A tryptophan set in a loop is the most distinctive residue of our site on the damage-inducible protein DinB, from Candidatus Sumerlaeota. A phenylalanine and a leucine share its loop, while nearby helices supply more nonpolar side chains and several histidines.

The target sequence: MNDISPARFVLDFNTNALRTVRLVRTFTDADLDLRPGEGSMTTAEQFNHLCACHNFMRGVLEDESPTTELFHKSYDVSSVKAAIASLGGSIGQVQSAASRVTQGMWEEKISPFGLDWLMTRGQMAYLMIEHEVHHRGQLTVYARVAGHTPVNLYLPVDDTVLNI

The starting design, an 88-residue minibinder: GVDEVVEILEELYNGNPDDATEEQIEAMFDVLRDPDQMQELADKASKEELALGLDILIEYQQEHGSNSPEGQEKMQIIWNLFFQVYMN

The two are predicted to dock like this:
Amino acid sequence: MNDISPARFVLDFNTNALRTVRLVRTFTDADLDLRPGEGSMTTAEQFNHLCACHNFMRGVLEDESPTTELFHKSYDVSSVKAAIASLGGSIGQVQSAASRVTQGMWEEKISPFGLDWLMTRGQMAYLMIEHEVHHRGQLTVYARVAGHTPVNLYLPVDDTVLNI
Amino acid sequence: GVDEVVEILEELYNGNPDDATEEQIEAMFDVLRDPDQMQELADKASKEELALGLDILIEYQQEHGSNSPEGQEKMQIIWNLFFQVYMN
Repeated sequence: MNDISPARFVLDFNTNALRTVRLVRTFTDADLDLRPGEGSMTTAEQFNHLCACHNFMRGVLEDESPTTELFHKSYDVSSVKAAIASLGGSIGQVQSAASRVTQGMWEEKISPFGLDWLMTRGQMAYLMIEHEVHHRGQLTVYARVAGHTPVNLYLPVDDTVLNI
Repeated sequence: GVDEVVEILEELYNGNPDDATEEQIEAMFDVLRDPDQMQELADKASKEELALGLDILIEYQQEHGSNSPEGQEKMQIIWNLFFQVYMN
């Protein structure tokens, strides 16, 4: 029995995505080129990756067969202010796509890449929230390496974190 | 082996990905099927080369289907690589 619904997903996504933006706001433009370890993404690359993952999540919500091309879109992350604007846009696209998902669509197995897949649309959408939390956790370490103390992410959050 | 697949990915990345042969594609699947070899490949190839490999394997599997036990195994290999490239 799956108790999760598209309506509940919207609430969970919004909370988690806005917590991500709250963390992004702790960075400065000087932090964007920080690469904490060899082979890791820079701070800016992490921000772009989050936006691209929102684009893939949009594809999961809208399409029968989302493709890897959705991860390849590039976003303006040339400043923290630009990155927050890009995140606002990609978050809004997920919110809009999610508002159109019926319970039937939610429970439907989708075929990413045109291949048989084991997950429903809803299962895949929630995996993408888990993925965002994974990268947000990485970014708390980026913030500390850069000399910041991450703010309390778990206090109530609303869309004012997107104000630039 | 792993070193062979690293060379294959480098050549296709620097050249034309559409030139991948079935022999090269099967070599990729053979390496990716083994968790230890998959890890060694991930250590040696760039993320961009792995992403190219993923796209090549997806296209191959789209053409060949997944109704057989072999096709189902290849699907799992593709998903494991997808997670390595985009979710890790």

However plausible they look, all structures and binding effects here are computed, not measured.

At the start, the binder's fourth helix touches the target's Thr68, Phe113 and Leu115. Its fifth helix reaches from the target's loop tryptophan, Trp117, to Phe71 and His131. Each round edits the best design so far, which we call the baseline.

For round 1, let's talk about I58L and M87Q. The binder's Ile58 rests on target Phe113, and its Met87 on target Met128 and His131. The pair is predicted to hurt binding badly. No reliable bound arrangement emerges, so we have no new contacts to read. Reshaping one nonpolar contact or making the other polar could be responsible.

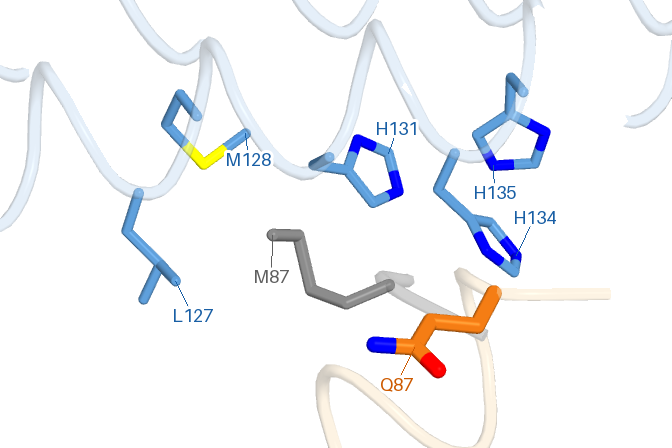
M87Q near target Met128 and His131, with the old side chain gray, the new one orange and target residues blue. These views use one predicted model apiece and draw its polar contacts as dashes; a bond that most other predictions lack is treated as absent in the text.

Round 2 tries W79K, replacing a binder tryptophan that lies against target Pro112, Phe113, Trp117 and Met124. Applied to this binder, the edit is predicted to be roughly neutral, and the baseline stays. The lysine still touches Trp117 and hydrogen-bonds to the backbone of target Asp116, while binder Phe82 trades target Phe56 for Trp117. These gains may offset the loss of the large ring.

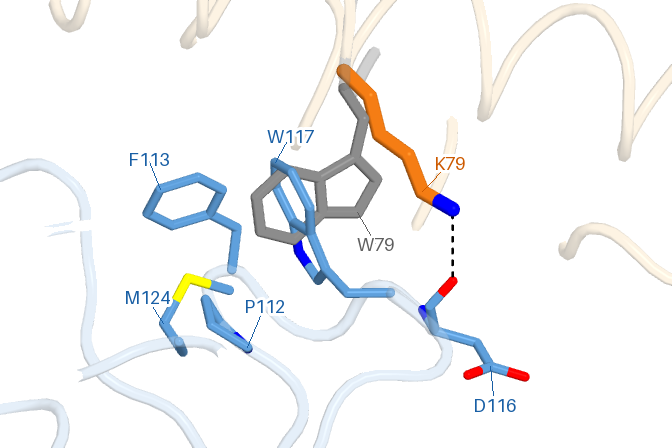
W79K among target Pro112, Phe113, Asp116, Trp117 and Met124.

Round 3 combines D55E, W79K and Y86I. Binder Asp55 hydrogen-bonds to target Thr68, and binder Trp79 sits as before. Binder Tyr86 touches target Thr68, Phe71 and His72, with hydrogen bonds to His72 and, through its backbone, His49. With these edits, the binder likely ranks above the baseline, and all three carry forward.

The binder shifts on the target. Its longer Glu55 bonds to both Thr68 and His72, the backbone of its Ile86 to target His49, His131 and His135, and the backbone of its Met87 to target His134. Perhaps removing the bulky tyrosine lets the helix end settle against the histidines, although no edit can take sole credit.

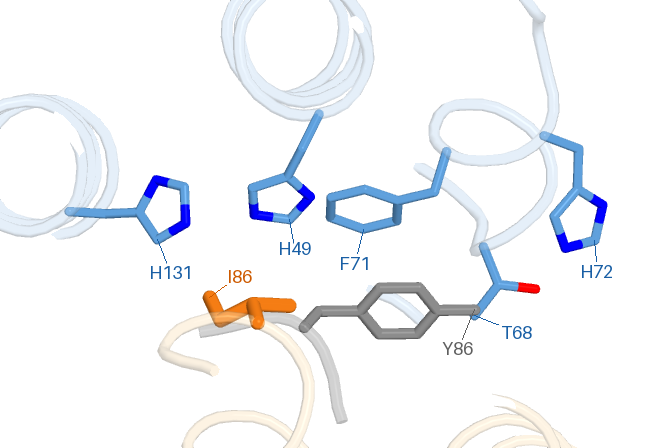
Y86I with target His49, Thr68, Phe71, His72 and His131.

Round 4 makes I58H, at the binder isoleucine that leans on target Phe113. Bearing this substitution, the binder is expected to bind far less strongly. It cannot be placed on the target with confidence. A flat, polar imidazole is probably a poor substitute for a branched hydrocarbon against this phenylalanine.

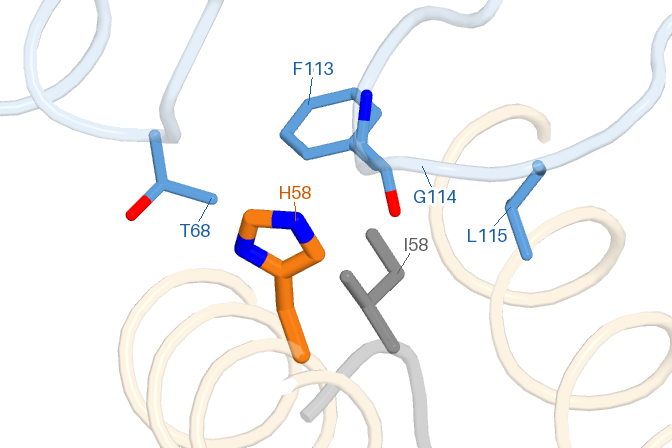
I58H beside target Thr68, Phe113 and Leu115.

In round 5, let's talk about F83W and M87T. Binder Phe83 touches target Trp117 and Leu127, and binder Met87 touches target His131 and His134. The pair is predicted to help binding and joins the baseline. Trp83 lies against Leu127 and His131, while Thr87 keeps the backbone hydrogen bond to His134 and adds one to target Gln138. Binder Ile86 also reaches target Met128. The broader ring, the added bond or both may explain the gain.

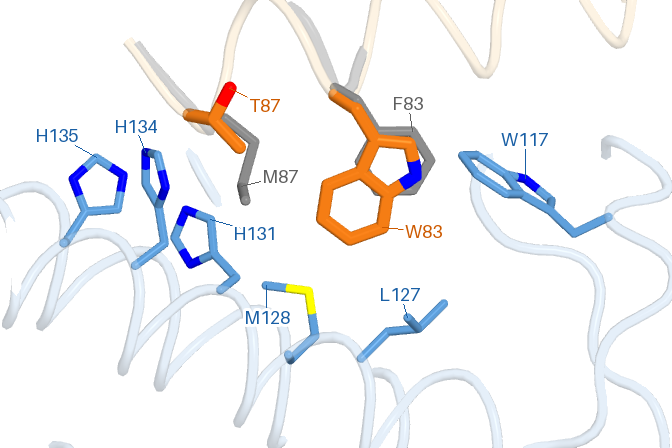
F83W and M87T near target Trp117, Leu127, His131 and His134.

Round 6 brings F82I, W83Y and N88M. Binder Phe82 contacts target Phe71, Phe113 and Trp117; binder Trp83 meets target Leu127 and His131; and binder Asn88 hydrogen-bonds to the backbone of target Gly39. Applied together, the edits are predicted to be strongly detrimental. Ile82 misses Phe71, Tyr83 touches only Trp117, and Met88 loses the hydrogen bond. Any of these losses could matter.

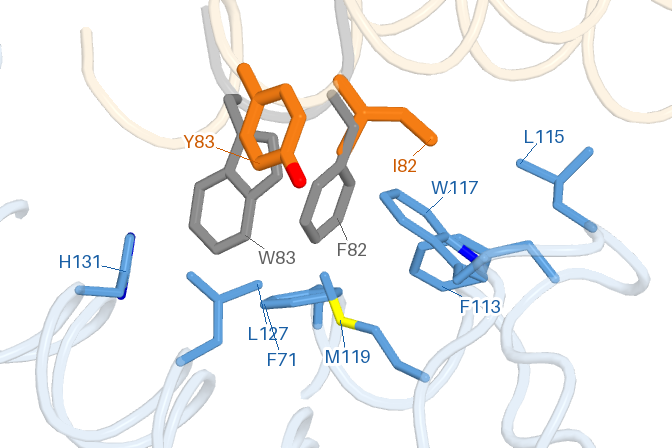
F82I and W83Y with target Phe71, Phe113, Trp117, Leu127 and His131.

Round 7 pairs I58F with T87L. Binder Ile58 now touches target Phe113 and Leu115, and the backbone of binder Thr87 bonds to target His134 and Gln138. With these edits, the binder likely ranks far below the baseline. There is no trustworthy complex to inspect. Both side chains grow, so crowding is possible, but that remains a guess.

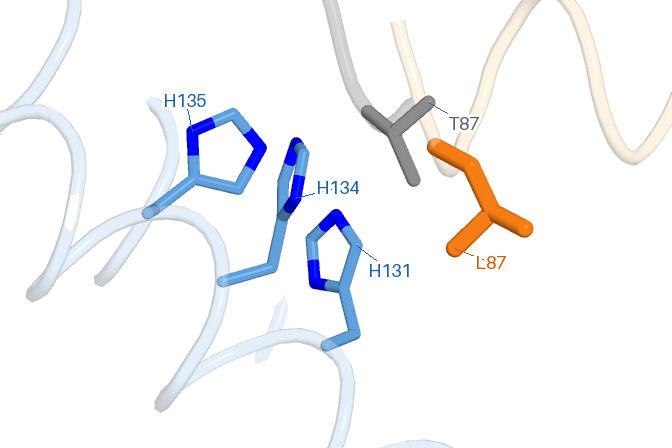
T87L beside target His131, His134 and His135.

Round 8 tests K79L. Binder Lys79 lies along target Trp117 and hydrogen-bonds to the target backbone at Asp116 and Trp117. Bearing leucine here, the binder is predicted to bind less strongly. Leu79 still touches Trp117, but its side chain cannot form those bonds, and binder Phe82 loses Trp117. Since tryptophan and lysine fared alike earlier, the position may need either broad packing or hydrogen bonding, and leucine offers neither.

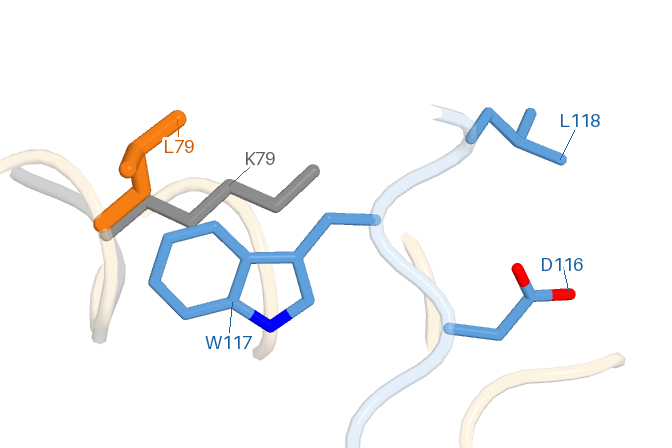
K79L next to target Asp116, Trp117 and Leu118.

For round 9, let's talk about Q62E and I86V. Binder Gln62 touches target Phe113 and hydrogen-bonds to its backbone, while binder Ile86 rests on target Met128 and His131. The pair hurts predicted binding. Glu62 only grazes the loop, plausibly because a carboxylate cannot donate a hydrogen bond as an amide can. Val86 keeps its backbone bonds but exchanges Met128 for target Phe71. We cannot separate the two effects.

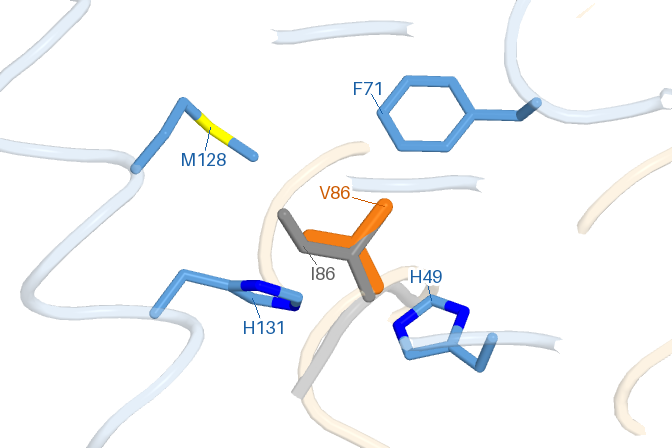
I86V among target His49, Phe71, Met128 and His131.

Round 10 makes W83L and N88S, where the binder's tryptophan meets target Leu127 and His131 and its asparagine bonds to target Gly39. Applied to this binder, the pair is predicted to be detrimental. Leu83 hardly reaches Leu127, and Ser88 makes no bond to Gly39. Both replacements may simply be too short.

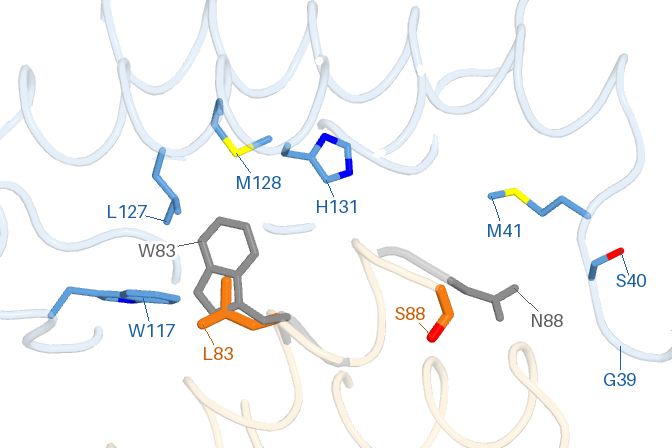
W83L and N88S with target Gly39, Met41, Leu127 and His131.

Round 11 tries F82N and N88V. Binder Phe82 sits among target Phe71, Phe113 and Trp117, and binder Asn88 has its bond to target Gly39. With these edits, the binder likely ranks far below the baseline. No convincing bound structure results. A small amide should suit those aromatic neighbours poorly, and valine has no side-chain hydrogen bond to offer, so either edit could contribute.

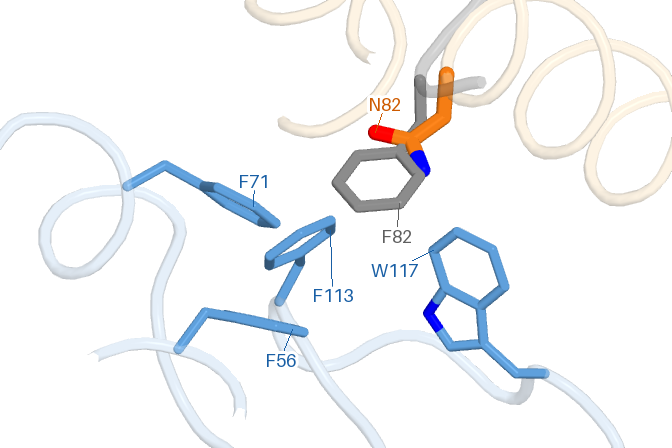
F82N among target Phe56, Phe71, Phe113 and Trp117.

Round 12 introduces E55S and I58V. Binder Glu55 touches target Thr68 and bonds to His72, while binder Ile58 spans target Phe113 and Leu115. Bearing these substitutions, the binder is expected to bind less strongly. Ser55 scarcely meets either partner, and Val58 retains only Phe113. Reduced reach is again a reasonable explanation.

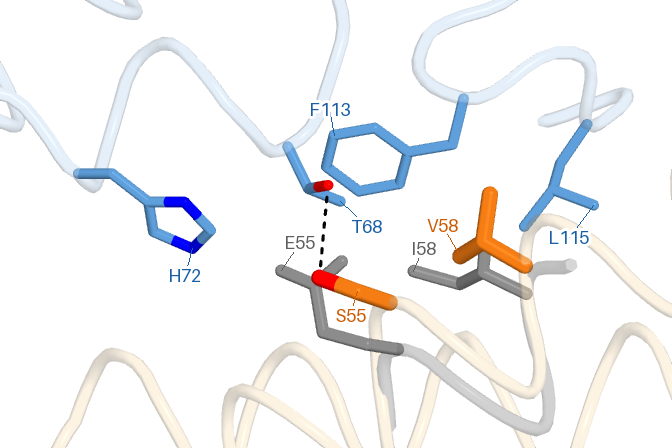
E55S and I58V near target Thr68, His72, Phe113 and Leu115.

In round 13, let's talk about K47R, F82I and I86V. Binder Lys47 touches target Met41, close to the target's like-charged Arg35. Binder Phe82 sits in the target's aromatic cluster, and binder Ile86 on target Met128 and His131. The set is predicted to hurt binding severely. Arg47 gains a salt bridge to target Glu45 and bonds to the target backbone at Gly39 and Ser40, but stays near Arg35. Ile82 loses target Phe71 and Val86 loses Met128, so lost packing seems to outweigh the new polar contacts.

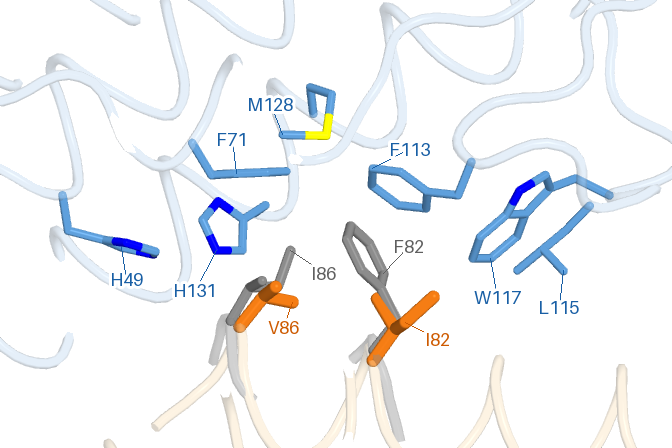
F82I and I86V with target Phe71, Phe113, Trp117, Met128 and His131.

Round 14 makes M75V, at a binder methionine that touches target Leu115 and Asp116. Applied to this binder, the edit is predicted to be beneficial, and it enters the baseline. Val75 keeps only Leu115, but other binder residues gain target partners: Ile78 meets Leu115, Phe82 meets Met124, and Trp83 meets Met128. The compact side chain may let the whole helix seat more snugly.

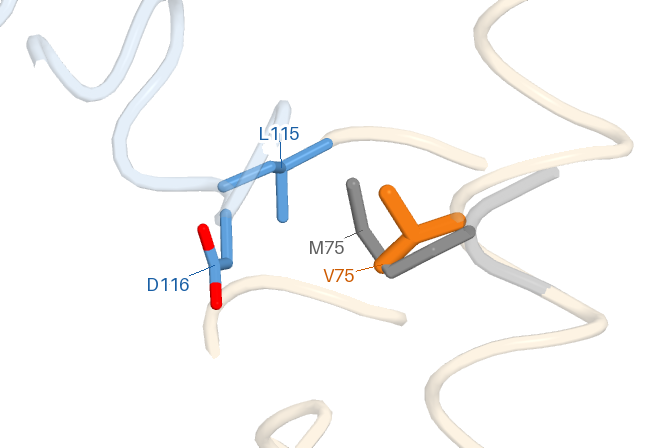
M75V beside target Leu115 and Asp116.

Round 15 combines Q61V, K79Y and W83K. Binder Gln61 touches target Leu115, binder Lys79 bonds to the backbone of target Trp117, and binder Trp83 now covers target Met124, Leu127 and Met128. With these edits, the binder likely ranks far below the baseline. Val61 keeps Leu115, Tyr79 packs more widely but loses the hydrogen bond, and Lys83 finds no lasting partner. Offering a charge to a nonpolar patch is a plausible cause, though it is not tested alone.

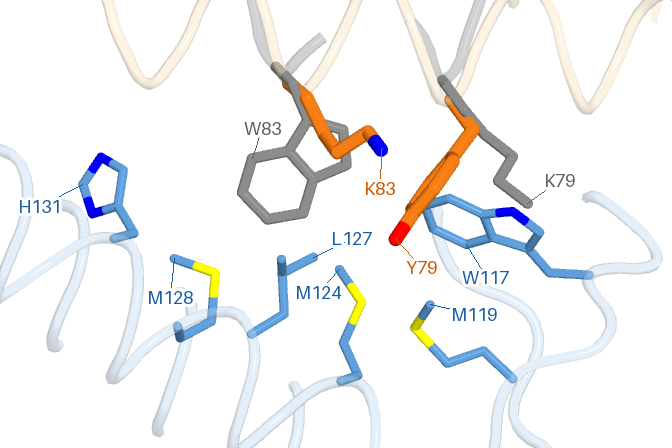
K79Y and W83K near target Trp117, Met119, Met124, Leu127 and Met128.

Round 16 pairs K47Y with F82L. Binder Lys47 sits near target Arg35, and binder Phe82 touches target Phe71, Phe113, Trp117 and Met124. Bearing both substitutions, the binder is predicted to bind less strongly. Tyr47 removes the like charge but makes no stable contact, while Leu82 gives up Phe71 and Met124. Losing the ring probably costs more than any relief of repulsion returns.

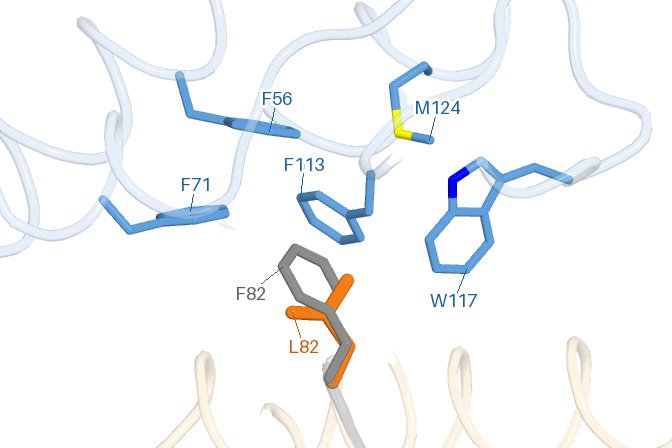
F82L among target Phe71, Phe113, Trp117 and Met124.

For round 17, let's talk about Q24D. Gln24, on the binder's second helix, has no persistent contact with the target. The edit leaves predicted binding about the same, and the baseline stays. Asp24 finds no partner either, as we would expect away from the interface.

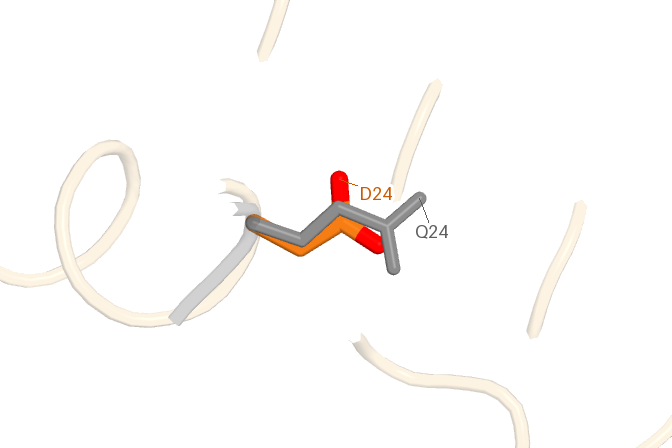
Q24D, with no target residue close enough to draw.

The best design overall is the baseline from round 14, carrying D55E, M75V, W79K, F83W, Y86I and M87T. It is predicted to bind far better than the starting design, and its interface is modelled with confidence.

Its sequence: GVDEVVEILEELYNGNPDDATEEQIEAMFDVLRDPDQMQELADKASKEELALGLEILIEYQQEHGSNSPEGQEKVQIIKNLFWQVITN

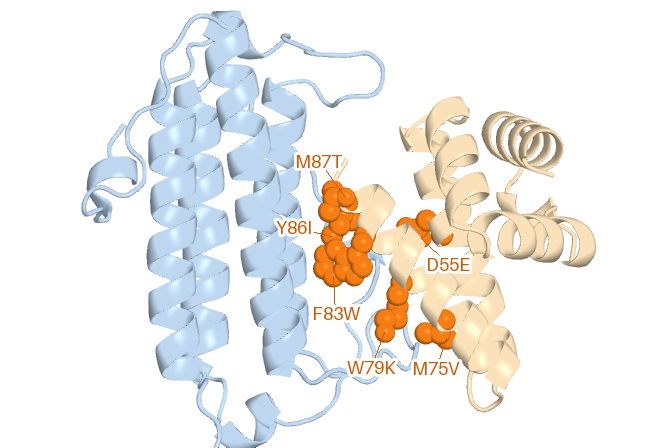
The final complex, with the target pale blue, the binder pale orange and side chains that differ from the start as orange spheres.

What does this target want from a binder? The predictions favor a nonpolar centre: phenylalanine at binder position 82 against target Phe71, Phe113 and Trp117, and tryptophan at 83 over target Met124, Leu127 and Met128. Beside these, they favor the binder's Ile58 on target Phe113, and its compact Val75 and Ile78 on target Leu115.

Around that centre, they favor hydrogen bonds. Binder Glu55 reaches target Thr68 and His72, while the binder's Gln62, Lys79 and Asn88 bond to the backbone of target loops. Isoleucine at binder position 86 and threonine at 87 go with a helix end whose backbone engages the target's histidines and Gln138.

The predictions argue against histidine at binder position 58 and leucine at 79, each tested alone. Less certainly, because the edits came in groups, they also disfavor other replacements at 58, smaller side chains at 82 or 83, and giving up the hydrogen bonds at 55, 62 or 88.